# A nanobody against a Sphingomonas DUF6950 protein

The surface this nanobody covers on its target, a DUF6950 domain-containing protein from Sphingomonas, joins a helical face of hydrophobic residues and arginines to neighboring strands and loops bearing glutamates and aromatic rings. All structures and binding effects here come from computed models of the complex, not from measurements.

Target sequence: MTRRVDWEHRLADYLDSVRTKRYAFGSHDCMMHAANAVKAMTGTDYARGLRRKYRSMASGIRLLREIGFDSIPALVTAKLGDQIPPALARRGDIVLFEGSTGVAMTDFAYFVGNVEGEPEGLVRVPRAQWEGAWRVT

Starting nanobody: QVQLQESGGGLVQAGGSLRLSCAASGSISDDYLMTWYRQAPGKQREWVATMIDEDDSLYASSVEGRFTLSRDNAKNTVYLQMNSLKPEDTAVYYCNLQAGPRRYWGQGTQVTVSS

Structure prediction before any mutation:
Amino acid sequence: MTRRVDWEHRLADYLDSVRTKRYAFGSHDCMMHAANAVKAMTGTDYARGLRRKYRSMASGIRLLREIGFDSIPALVTAKLGDQIPPALARRGDIVLFEGSTGVAMTDFAYFVGNVEGEPEGLVRVPRAQWEGAWRVT
Amino acid sequence: QVQLQESGGGLVQAGGSLRLSCAASGSISDDYLMTWYRQAPGKQREWVATMIDEDDSLYASSVEGRFTLSRDNAKNTVYLQMNSLKPEDTAVYYCNLQAGPRRYWGQGTQVTVSS
């Protein structure tokens, strides 16, 4: 899969569209957020077979296992290739933090989540905390 | 608000056993994942095991067959039974709870395995 010529605009539009979106299993969650960002940038939906097929944490993990993966990072590796050092991640690449996947900006990445007591939406995870990355070409 | 408290760590000889507990307090939905991580000095935090539900768990290859997760729903507590311990299992063990967009961490419990 390859980034479209206007990938920066498409990524910005995606992020704007979900900035305050509520968490929803199978459409806007720890797994789907990265897939949605990749789809926006490339037009390829690597999570097409998983989309809207689960409604809980447990059913999501079981669905991954049924199709041959024991974790979200394993799925992303199969779709995007081997992890690269997080220091090499560039804007638009996918990054790993605490078992979830997010989308890299320059100095932070957007993940689905919230700070307790604040509205749902996207949270920023500083580059120093990234545990791994995947190139989106 | 959810608070997590790990307990049951300590010093044990190689080949020995420990049972870690992660007790959760506060209002928790029934739909959550409880995960154990560990971190040895100078290393990145490493995934150990995840309890998906009472009858379904995942384990890292380095601990599979030696570690077993279990749960006491009445106490909102998940246990990690660690058998056949090795010096390389020495680490601070952390429990993590994820309920939708929310994540909670305990402060950790030290496990030290001497040869």
């Amino acid at each position: 899969m390859t980034r479209r010529v206007d990938w920066e605009h498409r990524l910005a539009d995606y992020l704007d569209s979900v900035r305050t979106k509520r968490y929803a299993f199978g459409s806007h969650d720890c797994m789907m957020h990265a897939a949605n960002a990749v789809k926006a940038m490339t037009g390829t939906d690597y999570a097409r077979g998983l989309r809207r097929k689960y409604r809980s944490m447990a059913s999501g993990i079981r669905l991954l296992r049924e199709i041959g993966f024991d974790s979200i990072p394993a799925l992303v590796t199969a779709k995007l290739g081997d992890q690269i050092p997080p220091a090499l991640a560039r804007r638009g690449d996918i990054v790993l933090f605490e078992g979830s996947t997010g989308v890299a900006m320059t100095d932070f990445a957007y993940f689905v989540g919230n700070v307790e007591g604040e509205p749902e939406g996207l949270v920023r995870v500083p580059r120093a905390q990234w545990e791994g990355a995947w190139r989106v070409t | 608000q959810v608070q997590l408290q790990e307990s049951g760590g300590g010093l044990v000889q190689a080949g020995g056993s420990l049972r870690l507990s992660c007790a959760a307090s506060g209002s928790i939905s029934d739909d959550y994942l409880m995960t154990w991580y560990r971190q040895a000095p100078g290393k990145q935090r490493e995934w150990v095991a995840t309890m998906i539900d009472e009858d379904d768990s995942l384990y890292a290859s380095s601990v599979e067959g030696r570690f077993t997760l279990s749960r006491d729903n009445a106490k909102n507590t998940v246990y990690l039974q660690m058998n056949s311990l090795k010096p390389e299992d020495t680490a601070v063990y952390y429990c993590n709870l994820q309920a939708g967009p929310r994540r909670y961490w305990g402060q950790g419990t030290q496990v030290t395995v001497s040869s």

Numbering is sequential along each chain rather than by an antibody convention. Each mutant carries one replacement in the nanobody and is compared with the incumbent, the best design so far.

## The helical face and the middle of CDR3

Leu58Met, in CDR2, gives higher predicted affinity. The leucine rests against target Arg65, whereas methionine lies against target Ile61 and Asp70. Its longer, more flexible side chain probably reaches surface that branched leucine cannot. This mutant becomes the incumbent.

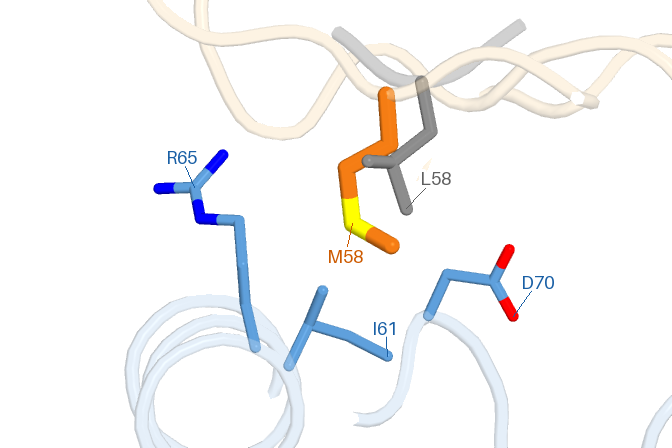
Leu58Met beside target Ile61, Arg65 and Asp70, with the old side chain gray, the new one orange and target residues blue. These views use one predicted model apiece and draw its polar contacts as dashes; the discussion ignores those that don't recur across predictions.

With Gly100Ile in CDR3, predicted affinity is far lower. The glycine only grazes target Tyr23, Phe25, Cys30 and Met57. Those neighbors might seem to invite a hydrophobic side chain, but the mutant cannot be placed reliably on the target, suggesting there is little room.

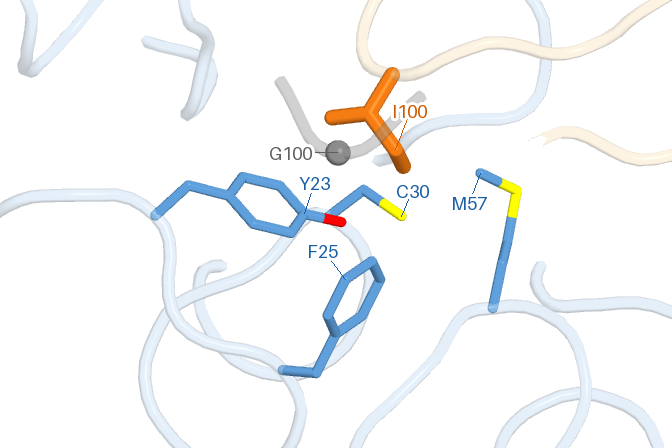
Gly100Ile with target Tyr23, Phe25, Cys30 and Met57.

Gly100Gln also lowers predicted affinity, though less severely. Glutamine is polar and more flexible than isoleucine, yet glycine's light contacts again give way to an uncertain binding arrangement. Isoleucine's branching is therefore unlikely to be the whole problem.

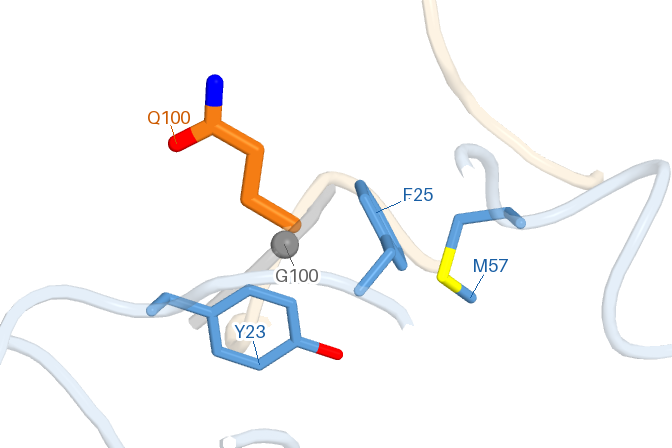
Gly100Gln with target Tyr23, Phe25 and Met57.

Back in CDR2, predicted affinity drops with Asp56Asn. The aspartate forms salt bridges with target Arg62 and Arg65, while the mutant has no dependable placement. Asparagine keeps the size but removes the negative charge, so charge is probably what matters here.

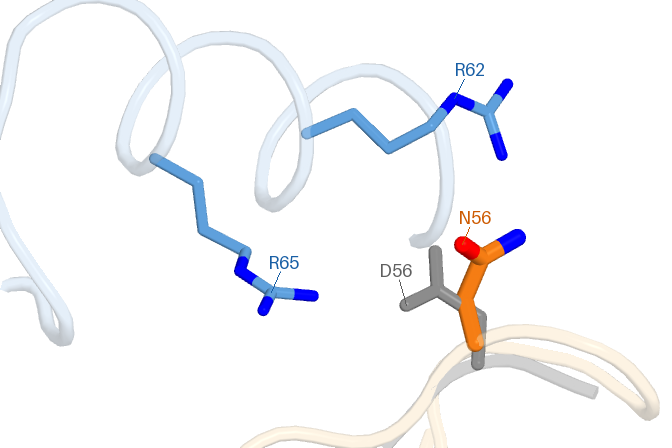
Asp56Asn with target Arg62 and Arg65.

Ile52Thr, also in CDR2, leaves predicted affinity about level, and the incumbent stays. Isoleucine touches target Ala58, Ile61 and Arg62, and the smaller threonine keeps Ala58 and Ile61. Nanobody Glu54 takes over the Arg62 salt bridge from Asp53 and meets target Ala58, while nanobody Asp31 reaches target Phe25. These adjustments may offset the lost packing.

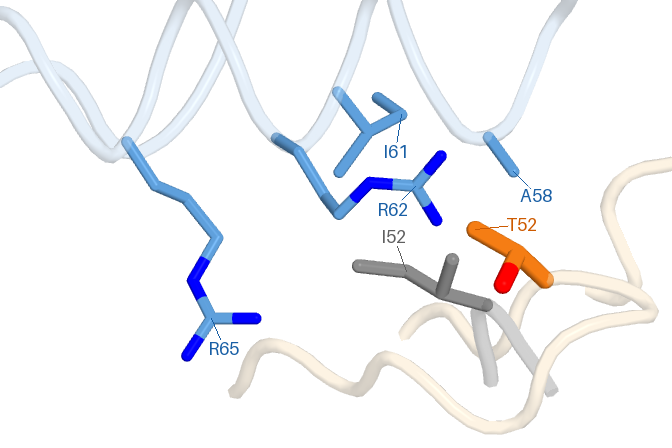
Ile52Thr with target Ala58, Ile61, Arg62 and Arg65.

Gly100Trp sends predicted affinity far lower. Where glycine skims the patch around target Tyr23 and Met57, the bulky indole yields no credible complex. Branched, polar and aromatic side chains all lose here, so either space is tight or CDR3 needs a backbone shape that glycine adopts most easily.

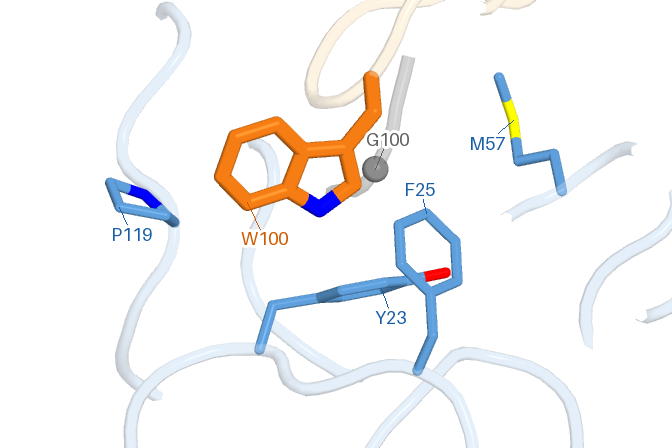
Gly100Trp with target Tyr23, Phe25, Met57 and Pro119.

## CDR3 against the target's strands and loops

Predicted affinity is essentially unchanged by Arg103His, which is not kept. Arginine lies along target Glu98 and hydrogen bonds to target Ser100. Histidine still lies along Glu98 but bonds to its backbone instead, apparently a fair exchange.

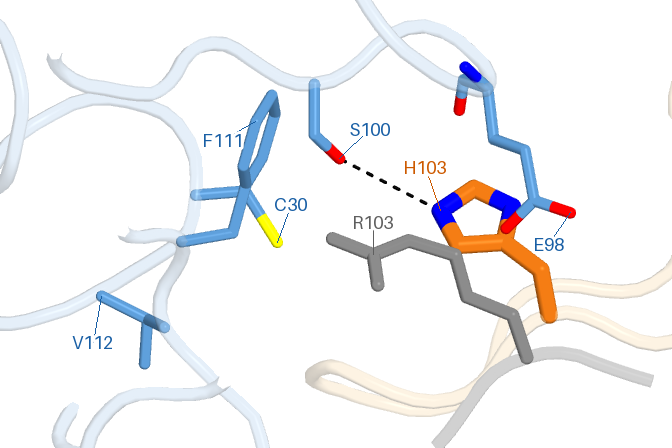
Arg103His with target Cys30, Glu98 and Ser100.

For Gln98Trp, predicted affinity is higher. Glutamine contacts only target Met57, while tryptophan keeps that contact and spreads across target Cys30, Ile72, Gly99 and Ser100. Nanobody Arg102 also gains a hydrogen bond to target Asn114. The broad ring probably fills space that glutamine leaves open, and the new incumbent carries Trp98 alongside Met58.

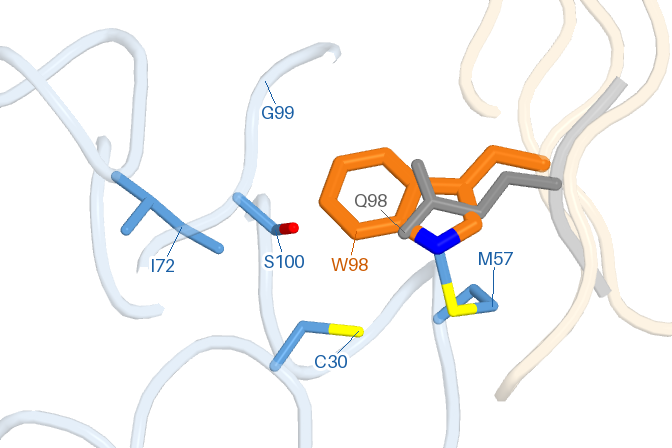
Gln98Trp with target Cys30, Met57, Ile72, Gly99 and Ser100.

Arg102Lys makes no real difference to predicted affinity, so arginine remains. It hydrogen bonds to target Asn114 and forms a salt bridge while lying against target Glu116, whereas lysine merely brushes Asn114. These interactions seem to contribute little, as is common for polar contacts that compete with water.

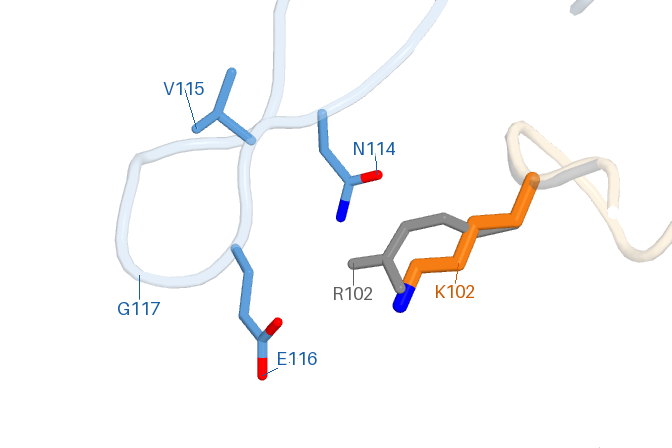
Arg102Lys with target Asn114, Val115, Glu116 and Gly117.

## CDR1 and the flanking positions

Predicted affinity is much lower for Asp31Lys in CDR1. The aspartate nestles against target Ser56 and Met57 and hydrogen bonds to the Met57 backbone. With lysine, the model finds no convincing way to dock. A long, positive side chain cannot accept that hydrogen bond, which likely contributes to the loss.

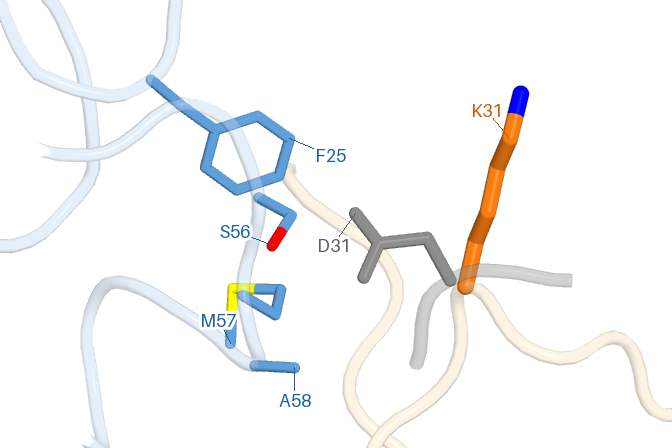
Asp31Lys with target Phe25, Ser56, Met57 and Ala58.

Tyr104Arg, at the end of CDR3, holds predicted affinity steady and is not adopted. Both side chains only skirt target Glu116, so the added positive charge finds no firm partner. Nanobody Pro101 loses target Gly113 and Arg102 loses its bond to target Asn114, without evident cost.

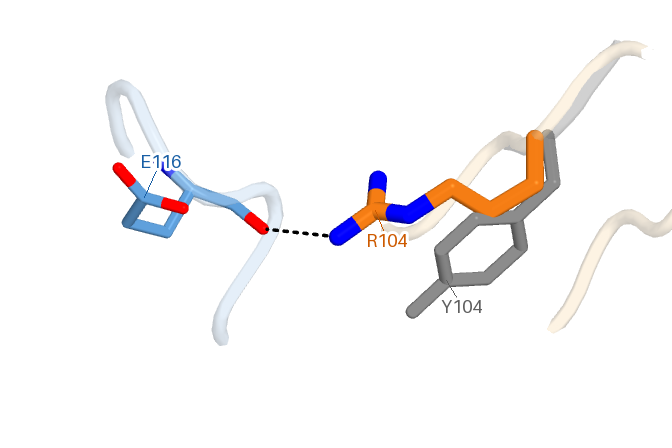
Tyr104Arg with target Glu116.

In CDR1, Tyr32Trp brings predicted affinity down. Tyrosine just reaches target Met57, and tryptophan makes no lasting contact. Nanobody Arg103 gains a salt bridge with target Glu98, while nanobody Met58 loses a contact it makes with target Arg65 in the incumbent. The larger ring may disturb how the loops sit, though the contacts give no clear cause.

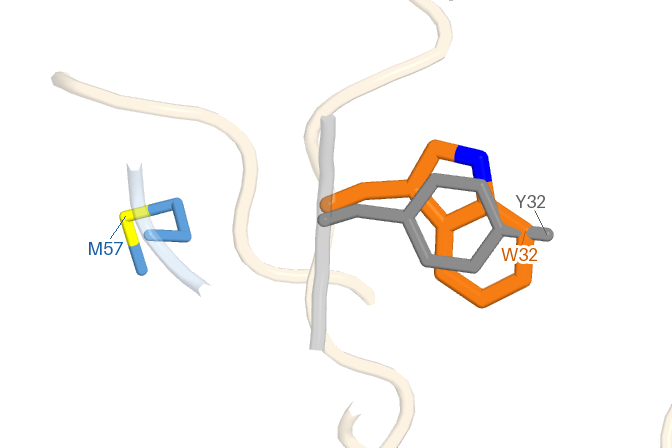
Tyr32Trp with target Met57.

Asp53Tyr in CDR2 makes predicted affinity far lower. The aspartate's salt bridge with target Arg62 disappears, and tyrosine finds no stable partner. Nanobody Glu54 picks up the bridge, but Ile52 loses target Arg62 and Arg102 loses target Asn114. A similar handover is harmless in Ile52Thr, so the ring's bulk or the removal of a negative charge may matter more than this particular pairing.

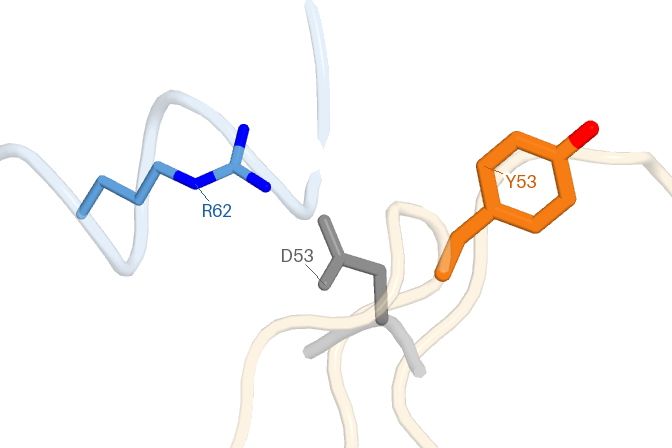
Asp53Tyr with target Arg62.

## Contacts around target Tyr23, Met57 and Glu98

A large fall in predicted affinity follows Pro101Ile in CDR3. Proline sits against target Tyr23 and Gly113, while the isoleucine mutant has no trustworthy bound position. Hydrophobicity alone seems insufficient, and proline's compact ring may both fit the site and fix the loop's shape.

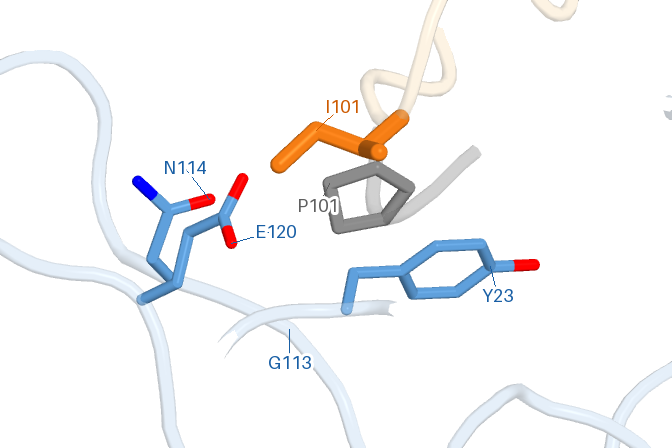
Pro101Ile, overlaid on the earlier design's pose, with target Tyr23, Gly113, Asn114 and Glu120.

Pro101Ser gives lower predicted affinity too, by a smaller margin. Serine retains target Tyr23 but loses Gly113, and nanobody Arg102 lets go of target Asn114. Tyr104Arg sheds the same contacts harmlessly, so the missing backbone constraint is the likelier explanation. Serine may simply be easier to accommodate than isoleucine.

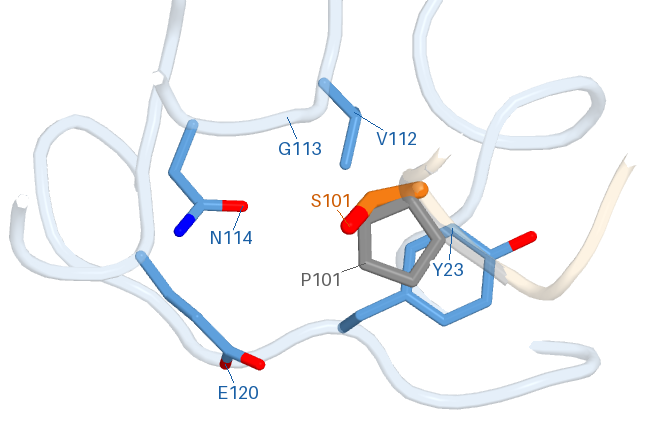
Pro101Ser with target Tyr23, Gly113 and Asn114.

With Asp31Thr in CDR1, predicted affinity is lower. Aspartate's close fit against target Ser56 and Met57 and its backbone hydrogen bond give way to faint contact with Phe25, Ser56 and Met57. Together with the lysine result, this suggests that the site favors a short carboxylate.

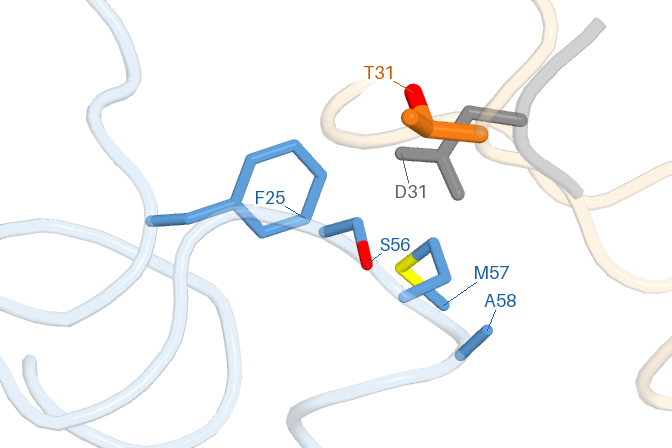
Asp31Thr with target Phe25, Ser56, Met57 and Ala58.

Arg103Lys in CDR3 raises predicted affinity and joins the incumbent. In this background, arginine and lysine both lie along target Glu98 and hydrogen bond to its backbone and to target Ser100. The contacts therefore do not explain the gain, although the slimmer lysine might fit more comfortably.

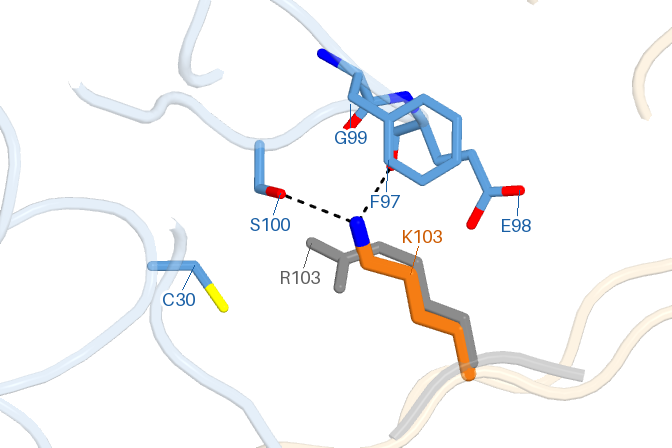
Arg103Lys with target Phe97, Glu98, Gly99 and Ser100.

## The whole interface

The best design combines Leu58Met, Gln98Trp and Arg103Lys. Its predicted affinity is far higher than that of the starting nanobody, with moderate confidence in the modelled interface.

Final nanobody: QVQLQESGGGLVQAGGSLRLSCAASGSISDDYLMTWYRQAPGKQREWVATMIDEDDSMYASSVEGRFTLSRDNAKNTVYLQMNSLKPEDTAVYYCNLWAGPRKYWGQGTQVTVSS

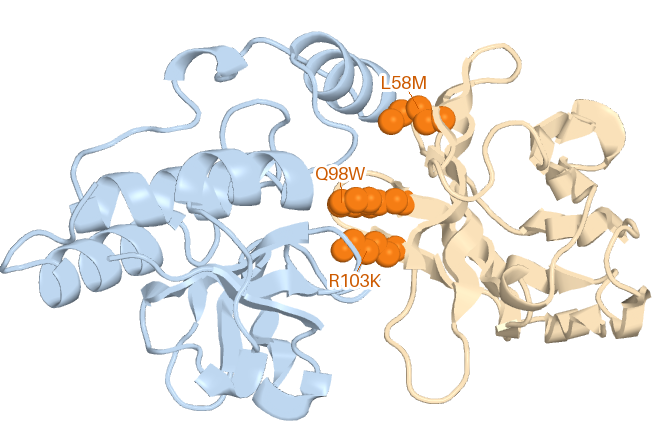
The final complex, with the target pale blue, the nanobody pale orange and side chains that differ from the start as orange spheres.

The predictions favor hydrophobic coverage of the target's helical face and its border. Nanobody Trp98 covers target Met57 and Cys30, flexible Met58 spans target Ile61, Arg65 and Asp70, and Leu33 and Ile52 pack against the helix. They also favor short acidic side chains: nanobody Asp31 at the target Met57 backbone, and Asp53 and Asp56 facing target Arg62, with Asp56 also reaching Arg65. In CDR3 they prefer Gly100 and Pro101 beside target Tyr23, and Lys103 at target Glu98 and Ser100.

Framework Gln1, Gln44 and Trp105 contact target Glu116, Glu131 and Glu98 respectively, but their importance is untested. Nanobody positions 52, 102 and 104 tolerate the replacements tried. The predictions argue against adding a side chain at position 100, replacing Pro101, enlarging Tyr32, or giving up the aspartates at 31, 53 and 56.